# Mutating a nanobody against cytochrome c4

The surface this nanobody covers on cytochrome c4, a bacterial electron carrier, consists of two largely nonpolar helical stretches and a loop bearing an asparagine, a glutamate and a tryptophan. All structures here are computed, and every binding change is a model's prediction rather than a measurement.

Target sequence: MKNFLIALLLLGFLTSSTAGTPAKTALCAACHGQQGQSTNPEWPSLAGQHASYLIKQLQDFQQAKTRNALTMTGLSSSLSETEIKELAEFYARQHLPKGSTPEKYLKRGELLYRGGDFAKHITACIACHGPQGTGNAQAGFPVLTGQHAQYTIQQLQAFKDGKRSNDLNSIMRDISARMSQEDMEAVAYYVQGLH

Starting nanobody: EVKLVESGGGLVQPGGSLRLSCAASGSLLNFVLIGWYRQTPGKQRDLVADIFNGGELLYGDSVKGRFTISRDNTKNTVYLQMNSLKPEDTAVYYCYGLANSAKEYWGQGTQVTVSS

Modelled complex:
Amino acid sequence: MKNFLIALLLLGFLTSSTAGTPAKTALCAACHGQQGQSTNPEWPSLAGQHASYLIKQLQDFQQAKTRNALTMTGLSSSLSETEIKELAEFYARQHLPKGSTPEKYLKRGELLYRGGDFAKHITACIACHGPQGTGNAQAGFPVLTGQHAQYTIQQLQAFKDGKRSNDLNSIMRDISARMSQEDMEAVAYYVQGLH
Amino acid sequence: EVKLVESGGGLVQPGGSLRLSCAASGSLLNFVLIGWYRQTPGKQRDLVADIFNGGELLYGDSVKGRFTISRDNTKNTVYLQMNSLKPEDTAVYYCYGLANSAKEYWGQGTQVTVSS
Repeated sequence: MKNFLIALLLLGFLTSSTAGTPAKTALCAACHGQQGQSTNPEWPSLAGQHASYLIKQLQDFQQAKTRNALTMTGLSSSLSETEIKELAEFYARQHLPKGSTPEKYLKRGELLYRGGDFAKHITACIACHGPQGTGNAQAGFPVLTGQHAQYTIQQLQAFKDGKRSNDLNSIMRDISARMSQEDMEAVAYYVQGLH
Repeated sequence: EVKLVESGGGLVQPGGSLRLSCAASGSLLNFVLIGWYRQTPGKQRDLVADIFNGGELLYGDSVKGRFTISRDNTKNTVYLQMNSLKPEDTAVYYCYGLANSAKEYWGQGTQVTVSS
């Protein structure tokens, strides 16, 4: 009788800690959506993003050296290493966002994404991010599928300007440095429509 | 357009208390979060406290347990109760709001000085 009750309490505690939605998702939801699908094109969706990528981004925001944004740096500084992992794994399991590509961007966006631009020395995005934008978790290449075009444009511009420098071996900085504003728009709207 | 106006700053002795107010010219419900940041000379602005539209609270590590953020949505005002003040709390304190549109709003700042 006594040993059975202790065992039940321990099992209940363990199952609660492994099954629940992380408590600090409430802090994230105001901008990124309850399930990580953002409704504001200025803020990224997190749903379906690789956990390893999310962990790295939160850690880089915490350090505020190679990636800095006031709200994300403040919020991420409140997170423990364990909480970062739990949040990242939670969002990685959510359904990818769905978006669409306006017709005016389809031809140029597809050309840039799938073939790059030889004359401008722009590497094809598909080489790292894959034909559907699903990236590569082990290589550190994020999911682009369904991401808000406005957010993508802002990040390409931040890489080009050197304001974001948390890309390995400057790979995104080198690519974005060769892109015009029109190139950034076309590919950003193209990836918004990937599925 | 929203304006944020801070008040309540000043000089206080160590161990003392101070209450900051931030009056918004529009509804606080238009913000995903609103709160307080502080800056000492030569440093970046540090999080003091945020209150989210849903009521969630976020505090900087150095102020947890000593500072309390609250709001009055009927007065469109956010408060920072600062207790057990230390010389390290000396800074310019800024009211900050992140709107649902992603637009950021800053107050002009209010000086808090903790000194004997």

Numbering runs sequentially along each chain, with no antibody scheme. At the outset, the binder's CDR2 lies against target Ala26, Leu27 and Leu75. CDR3 reaches the target's Asn40, Glu42 and Trp43 loop and its Thr71, while framework residues cover target Leu70 and Gly74. Every mutation is in the binder, and each design is built on the baseline, meaning the best design so far.

## Tyrosine in place of Leu33, alanine in place of Glu56, asparagine in place of Leu57, proline in place of Ala102

This variant loses much of its predicted affinity, so the starting baseline stays. No reliable complex emerges. Glu56 originally rests on target Ala26, and Ala102 on target Glu42 and Trp43. Proline might distort CDR3, but any of the four mutations could contribute.

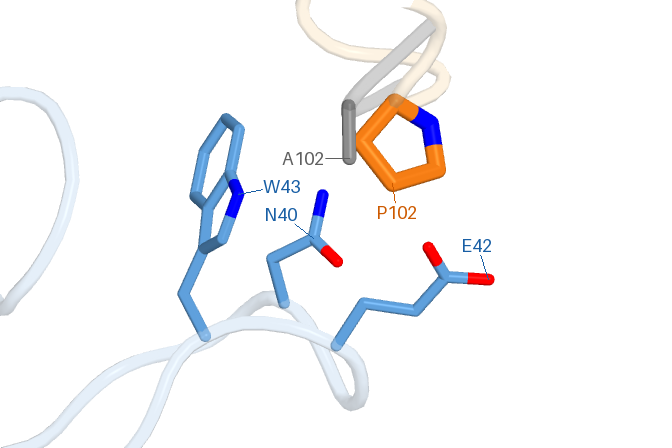
Proline in place of Ala102 near target Asn40, Glu42 and Trp43, with the old side chain gray, the new one orange and target residues blue. Each close-up shows one of several predicted models, with close polar atoms joined by dashes; some don't hold up in repeat predictions, and the text doesn't count them.

## Arginine in place of Tyr96, glutamine in place of Asn100, asparagine in place of Ala102

Predicted binding surpasses the baseline's, and all three CDR3 mutations carry forward. Arg96 keeps tyrosine's contact with target Leu70 and hydrogen bond to Thr71, while Gln100 keeps the backbone hydrogen bond to target Asn40. Asn102 packs against target Glu42 and Trp43 as alanine does, but also hydrogen-bonds to both. A small amide plausibly suits this partly polar loop, though its effect is not isolated.

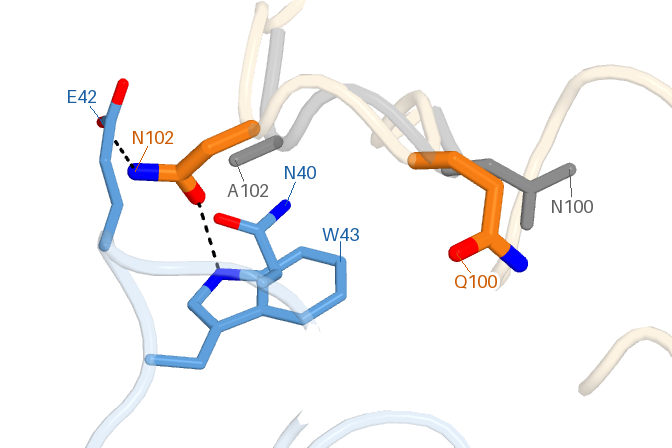
Asparagine in place of Ala102 and glutamine in place of Asn100, beside target Asn40, Glu42 and Trp43.

## Lysine in place of Glu56, glutamine in place of Arg96, aspartate in place of Ser101

Here modelled binding is sharply diminished, and the baseline stands. With no dependable structure, explanations are tentative: glutamine may not reach target Thr71 as arginine does, and Asp101 brings negative charge near target Glu42. Lysine also reverses the charge beside target Ala26 and Leu27.

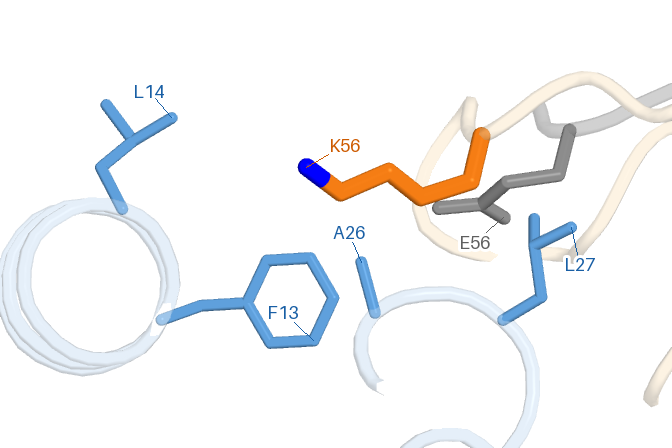
Lysine in place of Glu56, with target Phe13, Leu14, Ala26 and Leu27.

## Tyrosine in place of Leu57, threonine in place of Leu58

Grafting this CDR2 pair onto the baseline loosens its predicted grip, so neither is kept. Position 57 only grazes target Leu27 either way. Leu58 lies against target Leu75, whereas Thr58 meets Leu27 and leaves Leu75 to binder Phe52. The smaller, more polar threonine probably covers these leucines less well.

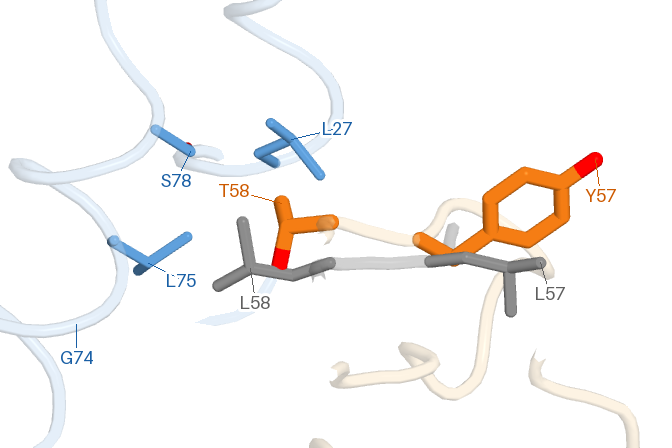
Threonine in place of Leu58 and tyrosine in place of Leu57, with target Leu27, Gly74, Leu75 and Ser78.

## Asparagine in place of Leu33, aspartate in place of Asn53, threonine in place of Leu98

The computed verdict is strongly destabilizing for binding, and the set is dropped. The model cannot place this binder with confidence. Of the original residues, only Leu98 makes a firm contact, with target Trp43, so losing its nonpolar bulk is a reasonable suspect.

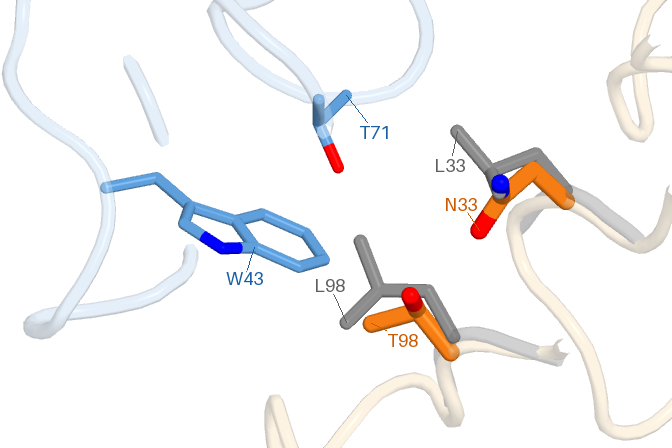
Threonine in place of Leu98 and asparagine in place of Leu33, overlaid on the baseline pose near target Trp43 and Thr71.

## Isoleucine in place of Phe52, tyrosine in place of Leu58

These mutations seem to help predicted binding, and they form the new baseline. Ile52 retains the contact with target Leu27. Where Leu58 meets only target Leu75, Tyr58 spans Leu27, Leu75 and Ser78 and hydrogen-bonds to Ser77 and the Gly74 backbone.

Elsewhere, binder Leu47 gains target Leu75, binder Asp61 gains target Ser78, and binder Gln100 gains target Trp43. A broad ring bridging both helical stretches is a likely benefit, perhaps with the smaller Ile52 making room.

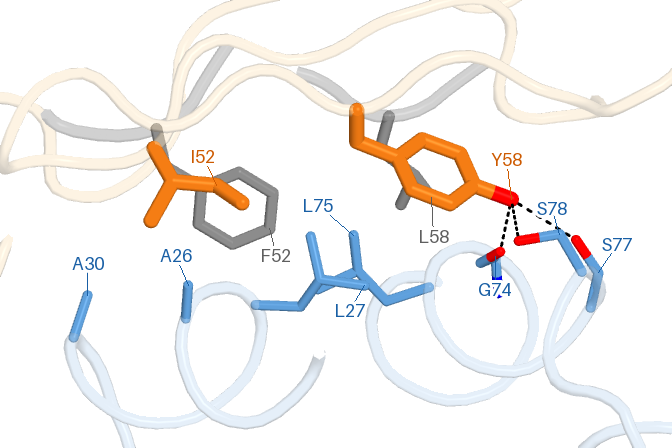
Tyrosine in place of Leu58 and isoleucine in place of Phe52, with target Leu27, Gly74, Leu75, Ser77 and Ser78.

## Leucine in place of Asp50, methionine in place of Leu57, tyrosine in place of Arg96, glycine in place of Gln100

This variant loses considerable predicted affinity and is set aside, with no trustworthy pose. Glycine removes the side chain lying on target Trp43 and may make CDR3 floppier. Asp50 and Leu57 only brush the target, and Tyr96 bonds to target Thr71 in the starting design, so the cause is uncertain.

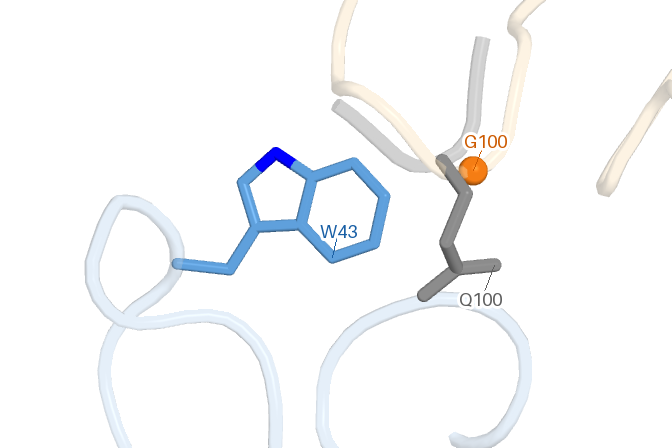
Glycine in place of Gln100, beside target Trp43.

## Arginine in place of Val32, histidine in place of Arg96, lysine in place of Ser101

Predicted binding trails far behind the baseline, which stays. The binder finds no convincing placement. In CDR1, Val32 nestles against target Ala30, Cys31 and Trp43, a nonpolar spot that probably suits a long, charged arginine poorly. His96 may also fall short of target Thr71.

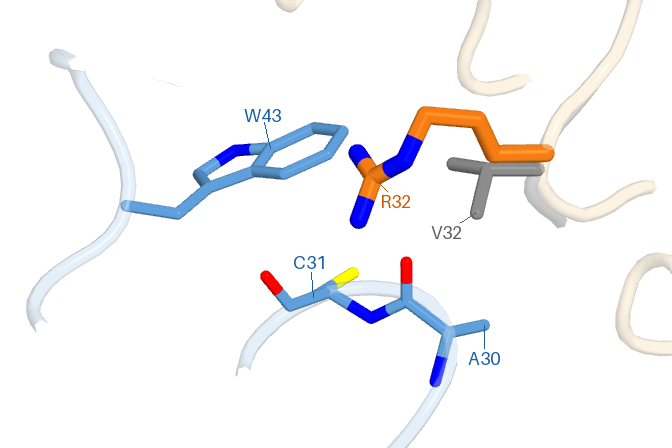
Arginine in place of Val32, overlaid on the baseline pose by target Ala30, Cys31 and Trp43.

## Glutamine in place of Tyr58, asparagine in place of Arg96

Here computed binding is greatly diminished, and both mutations are discarded. Gln58 still touches target Leu75 and hydrogen-bonds to Ser78 and the Gly74 and Leu75 backbone, but it loses Leu27. Asn96 lets go of target Thr71, which bonds to binder Glu104 instead. The recently gained contacts of binder Leu47, Asp61 and Gln100 disappear too. New hydrogen bonds apparently cannot make up for the lost packing and reach.

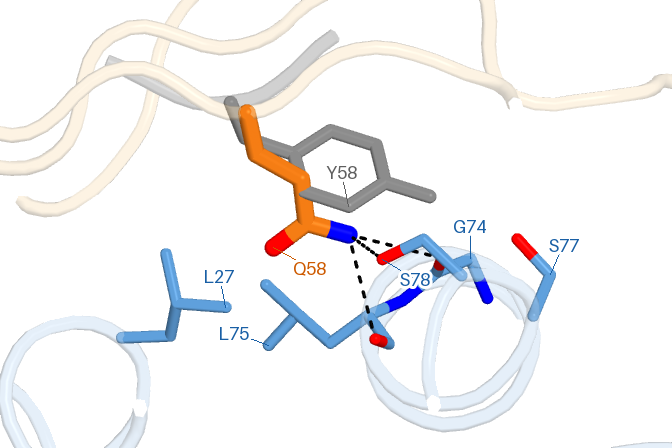
Glutamine in place of Tyr58, with target Leu27, Gly74, Leu75, Ser77 and Ser78.

## Serine in place of Asn53, phenylalanine in place of Leu98, isoleucine in place of Asn102

Adding these to the baseline loosens its predicted grip severely, so they go no further. The modelled complex is unreliable. Isoleucine's side chain cannot reproduce Asn102's hydrogen bonds to target Glu42 and Trp43, and phenylalanine may crowd Trp43 where Leu98 fits.

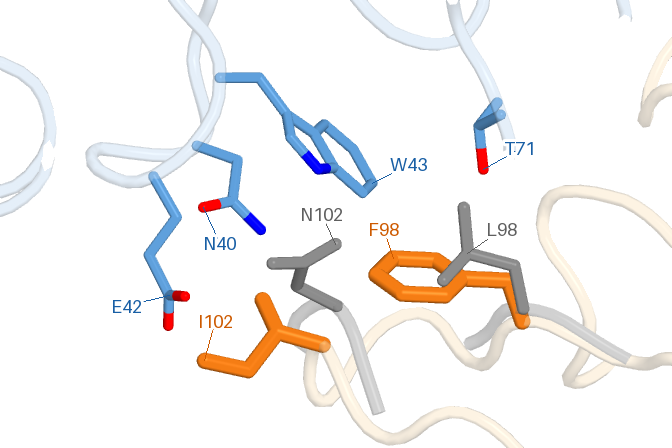
Isoleucine in place of Asn102 and phenylalanine in place of Leu98, overlaid on the baseline pose near target Asn40, Glu42, Trp43 and Thr71.

## Isoleucine in place of Leu28, serine in place of Leu29, alanine in place of Asn53, phenylalanine in place of Tyr58

The computed verdict is stabilizing for binding, and all four enter the baseline. Phe58 keeps the packing against target Leu27, Leu75 and Ser78 while giving up tyrosine's hydrogen bonds, suggesting that the ring matters more than the hydroxyl. Binder Leu33 now reaches target Leu75, and binder Val32 leaves target Ala30.

Positions 28 and 29 make no lasting target contact before or after, and position 53 only skims target Ala30. The contacts do not single out a source for the gain.

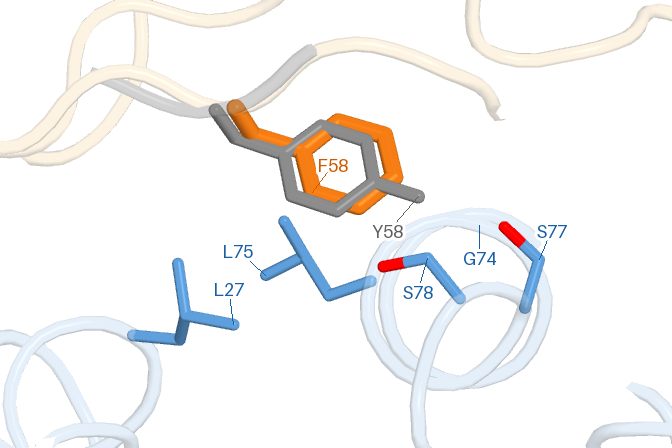
Phenylalanine in place of Tyr58, with target Leu27, Gly74, Leu75, Ser77 and Ser78.

## Tyrosine in place of Asn102, tryptophan in place of Glu104

This pair seems to hurt predicted binding badly and is not retained. No credible pose results. Tyrosine may be too large for Asn102's spot against target Glu42 and Trp43, while tryptophan adds bulk where Glu104 merely grazes target Leu70.

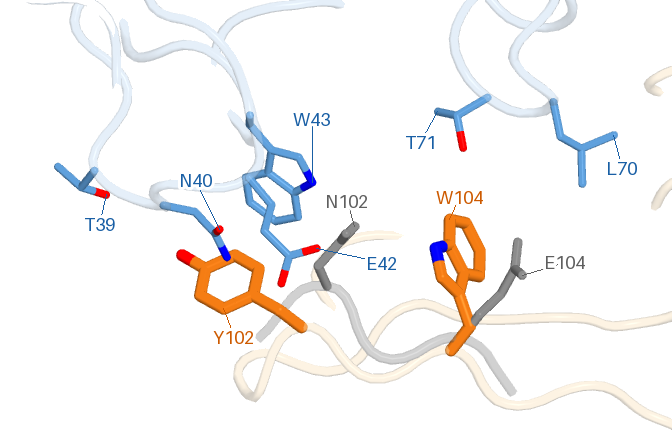
Tyrosine in place of Asn102 and tryptophan in place of Glu104, overlaid on the baseline pose near target Glu42, Trp43, Leu70 and Thr71.

## Leucine in place of Ile52, proline in place of Phe58

This variant gives up much predicted affinity, leaving the baseline unchanged. Leu52 still meets target Leu27, but Pro58 holds none of the ring's contacts. Binder Leu33 loses target Leu75 and binder Asn102 stops packing against target Glu42, although binder Val32 regains target Ala30. Removing the ring is the likeliest cause, and proline may also strain the backbone.

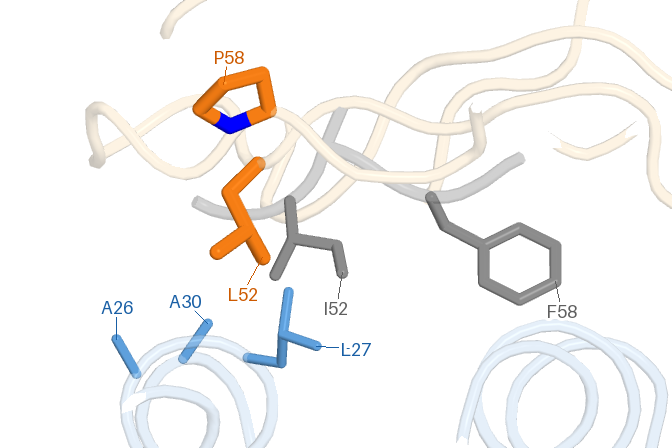
Proline in place of Phe58 and leucine in place of Ile52, with the old binder overlaid on the new pose near target Ala26, Leu27 and Ala30.

## Arginine in place of Val32, leucine in place of Ile52, asparagine in place of Leu98

Predicted binding falls far short of the baseline, which stands. The binder's placement is unresolved. Val32 and Leu98 both lie against target Trp43, so making them charged and polar plausibly strips that ring of its nonpolar partners.

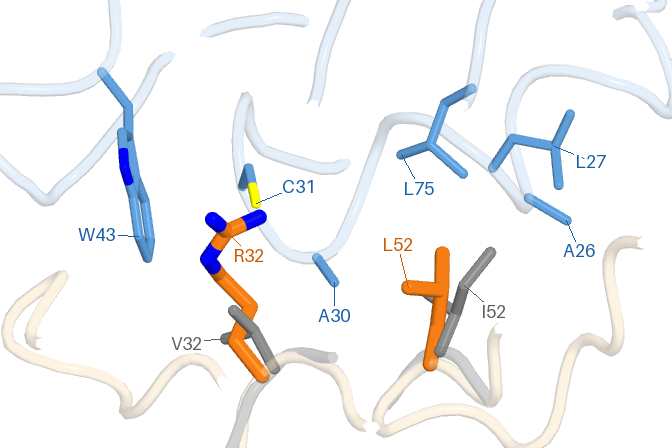
Arginine in place of Val32 and leucine in place of Ile52, overlaid on the baseline pose near target Leu27, Ala30, Cys31 and Trp43.

## Glutamate in place of Asp50, leucine in place of Phe58

Here modelled binding is heavily diminished, and neither mutation is kept. Glu50 loses aspartate's faint touch on target Leu75. Leu58 holds Leu75 but misses target Leu27 and Ser78, and binder Leu33, Leu47 and Asp61 lose their contacts with Leu75 or Ser78. Small gains at target Leu27, Ala30 and Leu70 do not compensate. Being nonpolar seems insufficient at position 58 without a ring's breadth.

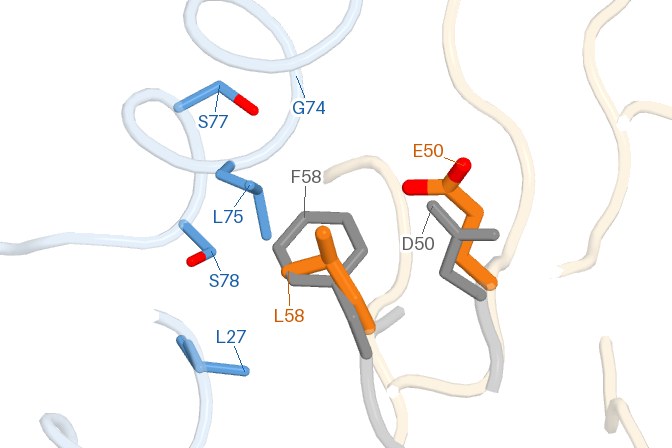
Leucine in place of Phe58 and glutamate in place of Asp50, with target Leu27, Gly74, Leu75, Ser77 and Ser78.

## Serine in place of Arg96, glutamine in place of Asn102

Grafting these onto the baseline greatly weakens its predicted grip, so both are dropped. The structure is too uncertain to read. Serine is probably too short to bond to target Thr71, and glutamine's extra carbon may misalign the amide with target Glu42 and Trp43.

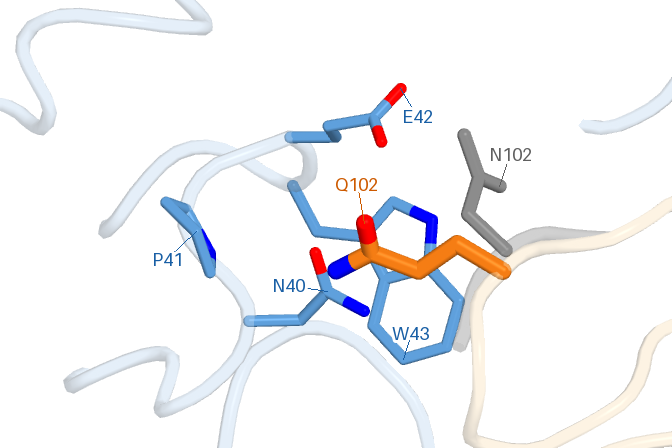
Glutamine in place of Asn102, overlaid on the baseline pose by target Asn40, Pro41, Glu42 and Trp43.

## Alanine in place of Asp50, leucine in place of Ile52, histidine in place of Ala53, proline in place of Glu56

The computed verdict is strongly destabilizing for binding, and the baseline stays. Leu52, His53 and Pro56 touch target Leu27, Ala30 and Ala26 much as their predecessors do. Ala50 loses a faint contact with target Leu75, and binder Leu33 also slips off it. Such modest changes do not explain so large a drop.

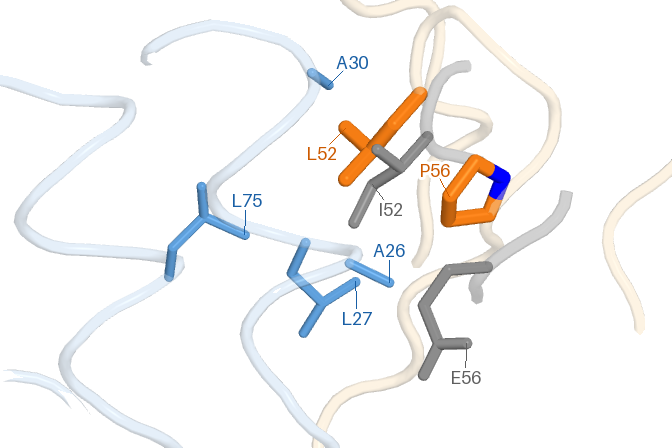
Leucine in place of Ile52 and proline in place of Glu56, with target Ala26, Leu27, Ala30 and Leu75.

## Isoleucine in place of Leu33, glutamine in place of Glu56, asparagine in place of Phe58, histidine in place of Asn102

These mutations seem very harmful to predicted binding and are not adopted. No well-defined complex appears. Asn58 removes the ring covering target Leu27 and Leu75 just as His102 alters the hydrogen-bonding partner of target Glu42 and Trp43, so both ends of the interface may suffer.

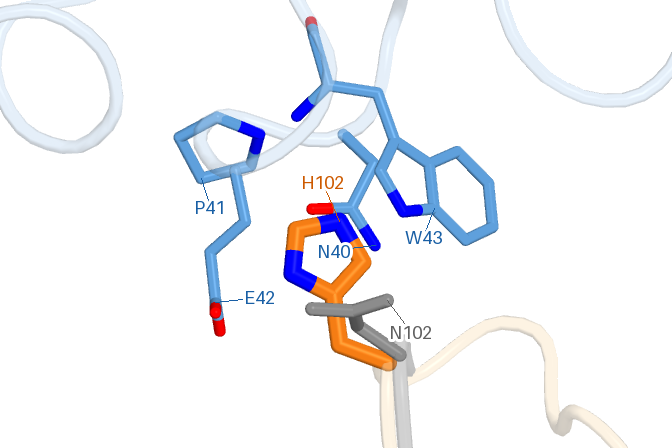
Histidine in place of Asn102, overlaid on the baseline pose by target Asn40, Pro41, Glu42 and Trp43.

## The resulting nanobody and what the target wants

The best design carries Ile28, Ser29, Ile52, Ala53, Phe58, Arg96, Gln100 and Asn102. It is predicted to bind far better than the starting nanobody, with a confidently modelled interface.

Final sequence: EVKLVESGGGLVQPGGSLRLSCAASGSISNFVLIGWYRQTPGKQRDLVADIIAGGELFYGDSVKGRFTISRDNTKNTVYLQMNSLKPEDTAVYYCRGLAQSNKEYWGQGTQVTVSS

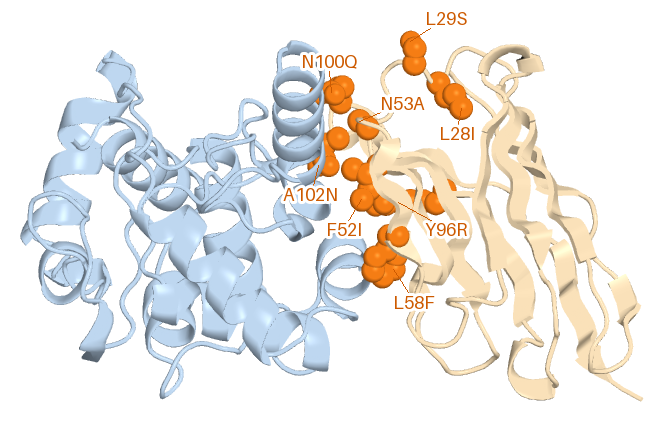
The whole final complex, with the target pale blue, the binder pale orange and side chains that differ from the start as orange spheres.

No mutation is tested alone, so each preference is an inference. On the helices, the predictions favor an aromatic ring at binder position 58, spanning target Leu27, Leu75 and Ser78, with nonpolar support from binder Leu33, Leu47 and Ile52. At position 96 they favor a long hydrogen-bond donor, such as arginine, that reaches target Thr71. The binder's unchanged Tyr37 and Trp106 cover target Leu70, and its Gln44 bonds to target Asn68.

At the loop, the predictions favor modest nonpolar side chains, binder Val32 and Leu98, against target Trp43. They also favor a compact amide at binder position 102, bonding to target Glu42 and Trp43, while binder Gln100 keeps a backbone hydrogen bond to target Asn40.

They argue against losing the ring at 58, shortening 96, putting charged, polar or bulkier residues at 32 or 98, and trading Asn102 for something larger or nonpolar.